User: The target is the thioredoxin domain of chloroplastic Thioredoxin M2 from Arabidopsis thaliana.

Target sequence: CEAQETTTDIQVVNDSTWDSLVLKATGPVVVDFWAPWCGPCKMIDPLVNDLAQHYTGKIKFYKLNTDESPNTPGQYGVRSIPTIMIFVGGEKKDTIIGAVPKTTLTSSLDKFLP

Starting minibinder: SREEVRELMEFTRDPLRKFKGSDEEIRSVIRHQYRLLREQYGVSRREARRLLYEYAGDFLRDYLDEVFAELQ

A model of the two together, with the target as the first chain:
């Protein structure tokens, strides 16, 4: 049980897997829209990883690289990154824009716990 | 609100001190937090600048000077 060197990477979602992984998921899903050039995205990566671990078994986390998967960001109107979206039952329930505090994120996420 | 702004600034300070990015990545974070303060937290341009210098000026002063010179 070692978490000392790295955390498990959050699973990737892309344009081709969006429907199956996000829209057809049976529970709440969080998608982190990011890109490799995005400094603020890199700054919040540890926070997002901590949240994914905290909500294990309750909320599924994915990352979508907007450079590699441009169609989904366009479909959902993503104009800036980082952007975190919450989906339940295939519907977008919340959008959180920018590198914001953990409490801002958990306040929204906690609403979707059973 | 003032408490939400304080939470953002305290959040900004600690990750920025520990952030290991390129010069441009650091500047992009500063620009991002400035924009976030103005656009989502309703903070005036002058106050957003003041807050960033207050919370990060002790370790990011040169970057702050560069960013705000460009925003003029």
């Amino acid at each position: 049980c070692e978490a000392q060197e790295t955390t498990t990477d959050i699973q990737v979602v892309n344009d081709s897997t969006w429907d199956s992984l996000v829209l057809k998921a049976t529970g709440p899903v969080v998608v982190d829209f990011w890109a490799p050039w995005c400094g603020p995205c890199k700054m919040i990566d540890p926070l997002v990883n901590d949240l994914a671990q905290h909500y294990t078994g309750k909320i599924k986390f994915y990352k979508l690289n907007t450079d590699e998967s441009p169609n989904t960001p366009g479909q959902y109107g993503v104009r800036s990154i980082p952007t975190i979206m919450i989906f339940v039952g295939g519907e977008k329930k919340d959008t959180i824009i920018g590198a914001v505090p953990k409490t801002t994120l958990t306040s929204s996420l906690d609403k979707f716990l059973p | 609100s003032r408490e939400e702004v304080r939470e953002l600034m305290e959040f900004t300070r600690d990750p920025l001190r520990k952030f290991k990015g390129s010069d441009e990545e650091i500047r992009s974070v500063i620009r991002h937090q400035y924009r976030l303060l103005r656009e989502q937290y309703g903070v005036s341009r002058r106050e957003a600048r003041r807050l960033l210098y207050e919370y990060a000026g002790d370790f990011l002063r040169d970057y702050l000077d560069e960013v705000f010179a460009e925003l003029q």

Reply: All structures and binding outcomes here are computational predictions, and none has been measured.

User: What does H32G do in the binder's second helix?

Reply: It is predicted to weaken binding. The binder's His32 rests against the target's Pro40, Gly98 and Ala99 and hydrogen-bonds to the Ala99 backbone. Glycine only grazes Pro40, and the binder's Gln40 also loses its hydrogen bond to the backbone of target Ile97. The histidine ring probably supplies both shape and a polar anchor, so it stays.

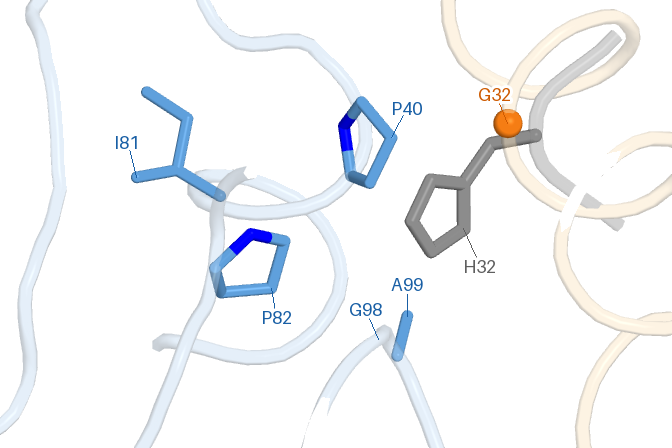
H32G is shown with the old side chain in gray, the new residue in orange, and target Pro40, Ile81, Pro82, Gly98 and Ala99 in blue. The close-ups each come from a single predicted structure, whose polar contacts are dashed; the text counts only contacts that most of the models share.

User: What about F19Y, in the loop after the first helix?

Reply: This mutant scores below the starting design. The binder's Phe19 touches target Gly39, Lys42 and Met43, while tyrosine keeps only Lys42. Other binder residues pick up contacts with Met43, but the added hydroxyl may suit this largely nonpolar spot poorly.

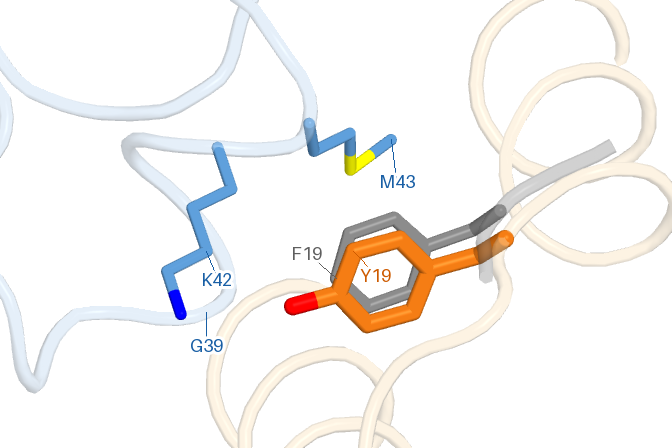
F19Y is shown beside target Gly39, Lys42 and Met43.

User: How does A56L fare in the third helix?

Reply: Predicted binding is stronger, making this the best design so far. Neither alanine nor leucine has a lasting contact with the target here, so the contacts do not explain the gain. The larger side chain might steady the binder's own fold.

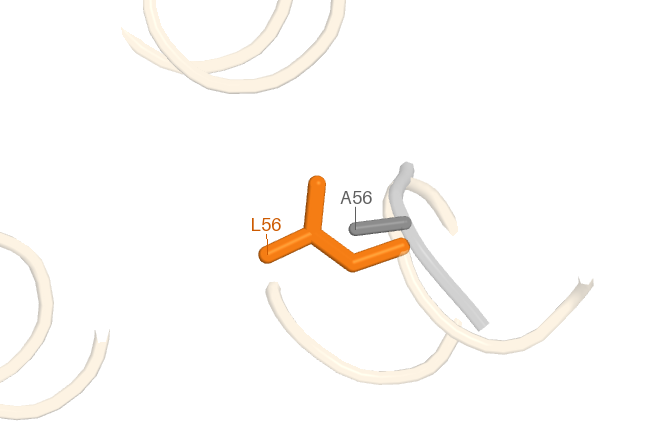
A56L is shown with no target residue close enough to draw.

User: With A56L carried forward, what does L8I do?

Reply: Computed binding goes down. Both side chains reach from the first helix to target Pro101, and new contacts elsewhere, including a hydrogen bond from binder Lys20 to target Gln4, do not rescue the mutant. Isoleucine branches next to the backbone, which may suit the helix less well.

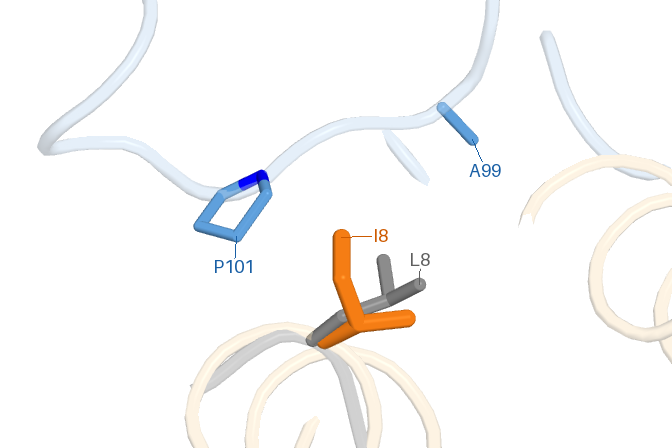
L8I is shown near target Ala99 and Pro101.

User: And Y63H, in the fourth helix?

Reply: It scores about level with the best design so far and is not kept. Neither residue holds a contact with the target. Elsewhere, binder Phe11 gains target Met43 while binder Phe19 loses it, and binder Leu36 leaves target Val100, with no evident net effect.

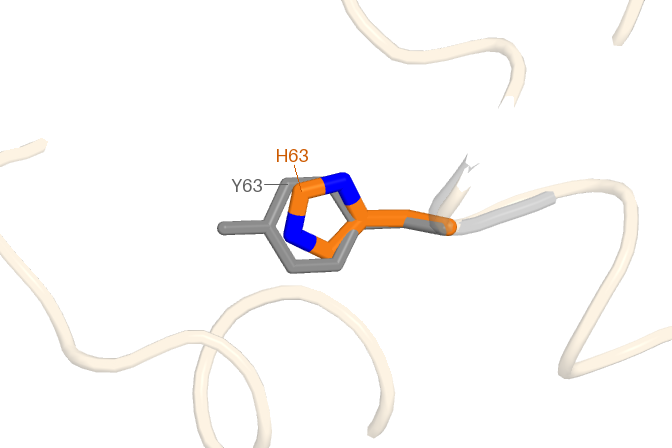
Y63H is shown with no target residue within drawing range.

User: What happens with L8M?

Reply: Predicted binding is essentially unchanged, so leucine stays. Methionine also meets target Pro101. Since all three side chains make that contact and only isoleucine does worse, branching beside the backbone is a plausible liability here.

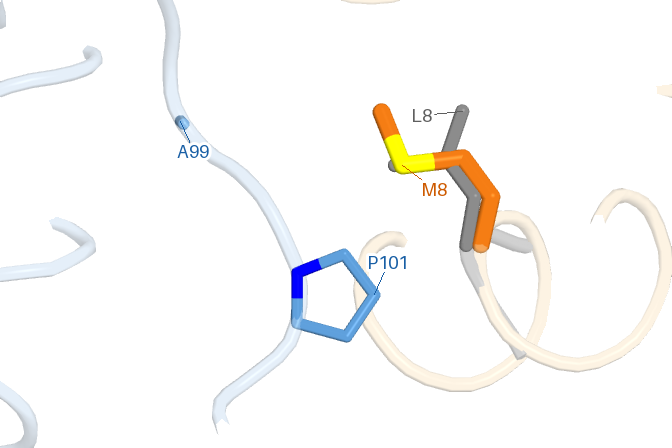
L8M is shown near target Ala99 and Pro101.

User: What about F11M, further along the first helix?

Reply: The mutant underperforms in silico. The binder's Phe11 spans a hydrophobic patch formed by target Ile44, Leu47, Ala99, Val100 and Pro101. Methionine keeps the last three but loses Ile44 and Leu47. A slim, flexible chain apparently cannot bridge the target's helix and loop as the broad ring does.

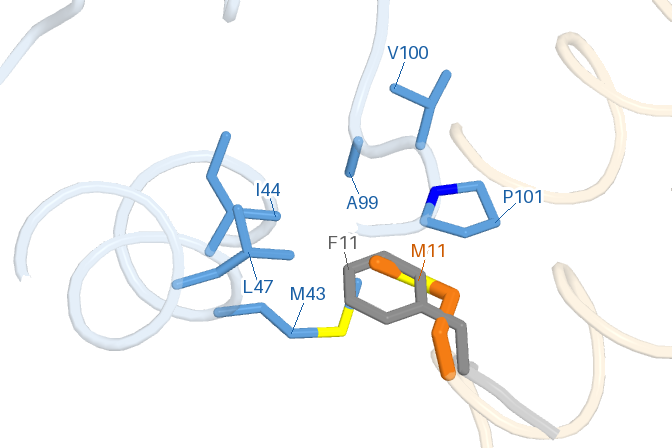
F11M is shown among target Met43, Ile44, Leu47, Ala99, Val100 and Pro101.

User: How does the pair E4A/V29I do?

Reply: It scores above the best design so far, and both edits are carried forward. Binder position 4, in the first helix, has no stable target contact before or after. In the second helix, Ile29 covers target Gly39, Pro40 and Met43 just as valine does, while binder Phe11 gains Met43. The extra carbon could fill space better, but this mutant cannot separate the two edits.

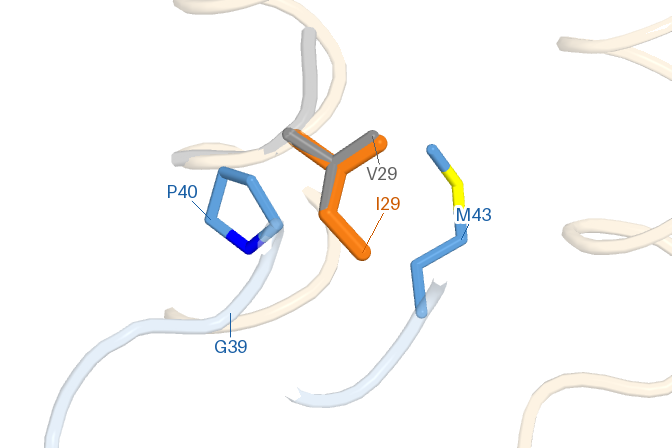
V29I is shown against target Gly39, Pro40 and Met43.

User: What does I29V/Q40V do?

Reply: Predicted binding is weaker. Binder Val29 keeps the same target neighbors, but Phe11 loses target Met43. At binder position 40, also in the second helix, valine gives up glutamine's hydrogen bond to the target's Ile97 backbone and makes no lasting contact instead. That substitution may be the cost, though neither edit is isolated here.

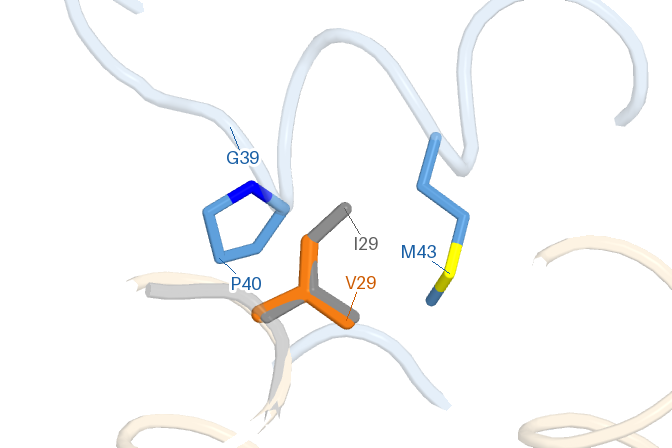
I29V is shown against target Gly39, Pro40 and Met43.

User: And P15G, in the first helix?

Reply: Computed binding goes up, and this becomes the best design so far. The binder's Pro15 leans on target Met43, whereas glycine hardly reaches it, so added contact is not the explanation. Proline lacks the backbone NH that a helix uses for hydrogen bonding, and removing it may ease strain or crowding.

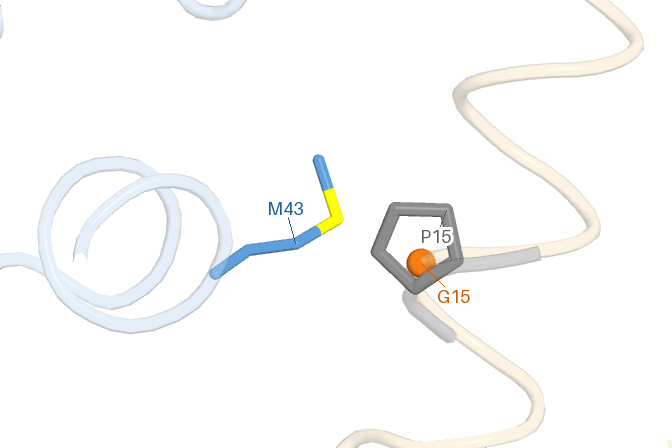
P15G is shown next to target Met43.

User: What comes of I29F/Q33S?

Reply: The pair is predicted to weaken binding. Binder Phe29 still meets target Gly39, Pro40 and Met43, but one helical turn away, serine loses Gln33's hydrogen bond to the target's Ala99 backbone. Despite some new contacts, binder Leu8, Phe11 and Phe19 lose target Pro101, Leu47 and Lys42, respectively. The bulky ring, the missing bond or both could be responsible.

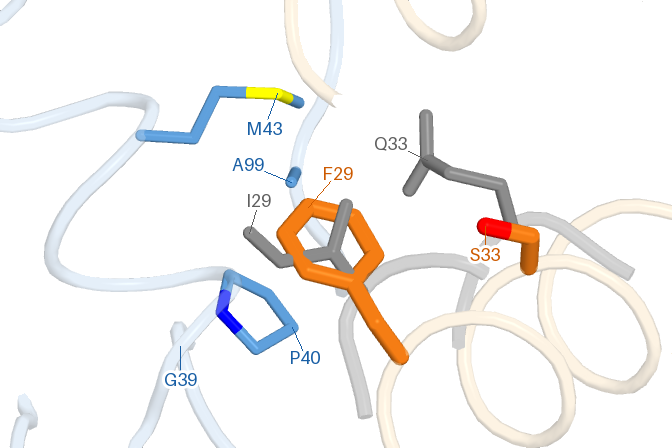
I29F/Q33S is shown with target Gly39, Pro40, Met43 and Ala99.

User: How about Q40N?

Reply: Computed binding holds about steady, and glutamine stays. The shorter asparagine only brushes target Ile97 and loses the backbone hydrogen bond. Among other shifts, binder Leu16 gains target Met43 and binder Leu36 gains target Gly98. The bond therefore looks dispensable, at least with a similar polar residue in place.

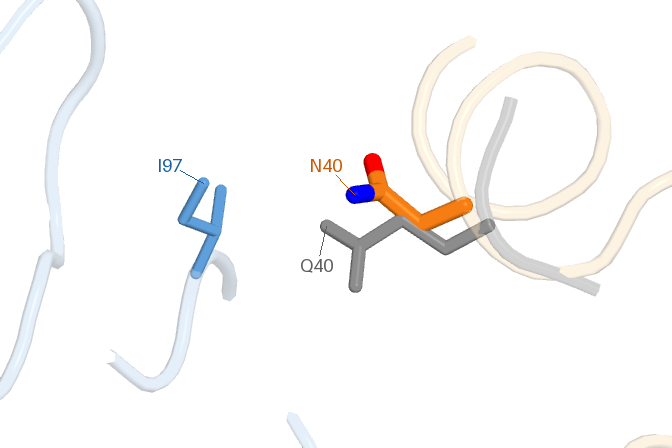
Q40N is shown beside target Ile97.

User: What does I29V do by itself?

Reply: It scores about the same as the best design so far, which keeps isoleucine. Either side chain covers target Gly39, Pro40 and Met43. This casts doubt on V29I as the source of the earlier gain and points toward Q40V in the earlier loss, although both comparisons precede P15G.

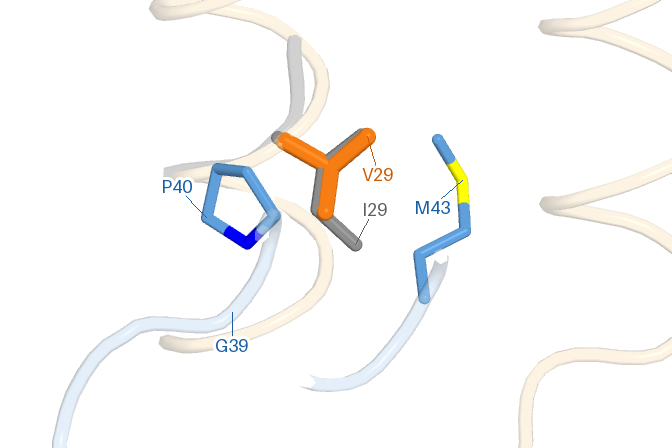
I29V is shown with target Gly39, Pro40 and Met43.

User: And G15V?

Reply: Predicted binding is slightly weaker. Valine settles against target Met43, as do binder Thr12 and Gln33, but binder Phe19 loses Met43 and binder Phe11 loses target Ala99. The new packing may come at a small cost to the fit of those rings.

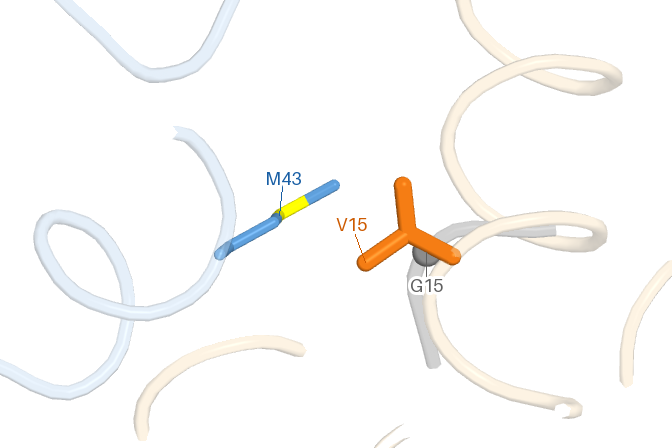
G15V is shown next to target Met43.

User: What about G15T/K20N?

Reply: The mutant performs about equally in silico and is not kept. Binder Thr15 contacts target Met43. In the binder's loop, Lys20 only skims target Lys42, while Asn20 forms a backbone hydrogen bond with it. Binder Glu7 and Phe11 lose contact with target Thr103 and Ala99, respectively, so gains and losses may cancel.

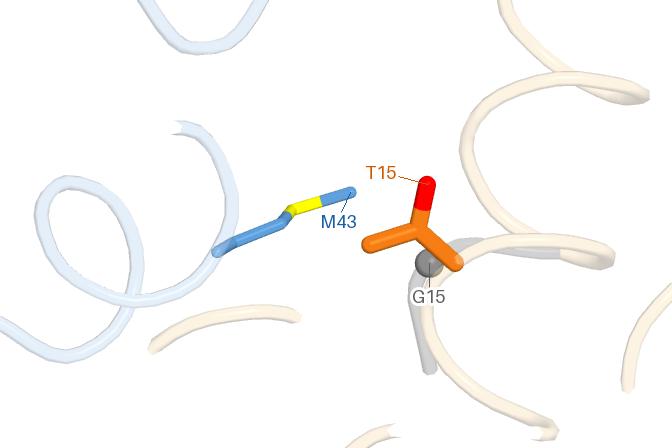
G15T is shown next to target Met43.

User: Which design is best overall?

Reply: The one carrying E4A/P15G/V29I/A56L, whose predicted binding is far stronger than the starting design's.

Final sequence: SREAVRELMEFTRDGLRKFKGSDEEIRSIIRHQYRLLREQYGVSRREARRLLYEYLGDFLRDYLDEVFAELQ

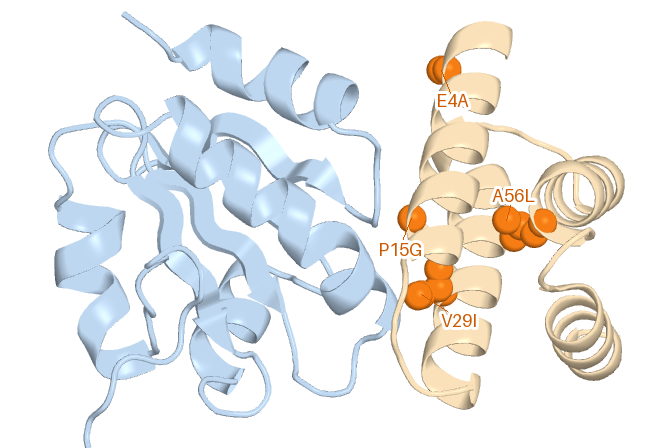
The whole final complex is shown with the target in pale blue, the binder in pale orange, and side chains that differ from the start as orange spheres.

User: What does this target want from a binder?

Reply: The predictions favor nonpolar cover over two neighboring target surfaces, the helix from Gly39 to Leu47 and the loop from Gly98 to Pro101. On the binder, that means a broad ring such as phenylalanine at 11 to bridge them, leucine or methionine at 8, phenylalanine at 19, and isoleucine or valine at 29.

Polar contacts complete the modelled interface. Binder His32 and Gln33 hydrogen-bond to the target's Ala99 backbone, binder Glu7 bonds to target Thr103, and binder Glu25 forms a salt bridge with target Lys42, though neither glutamate is tested by an edit. Binder position 40, beside target Ile97, accepts glutamine or asparagine.

The predictions also favor glycine over proline at binder position 15 and leucine over alanine at 56, neither through added contact at that position. They disfavor glycine at 32, tyrosine at 19, methionine at 11, isoleucine at 8 and, slightly, valine at 15, along with the pairs I29F/Q33S and I29V/Q40V.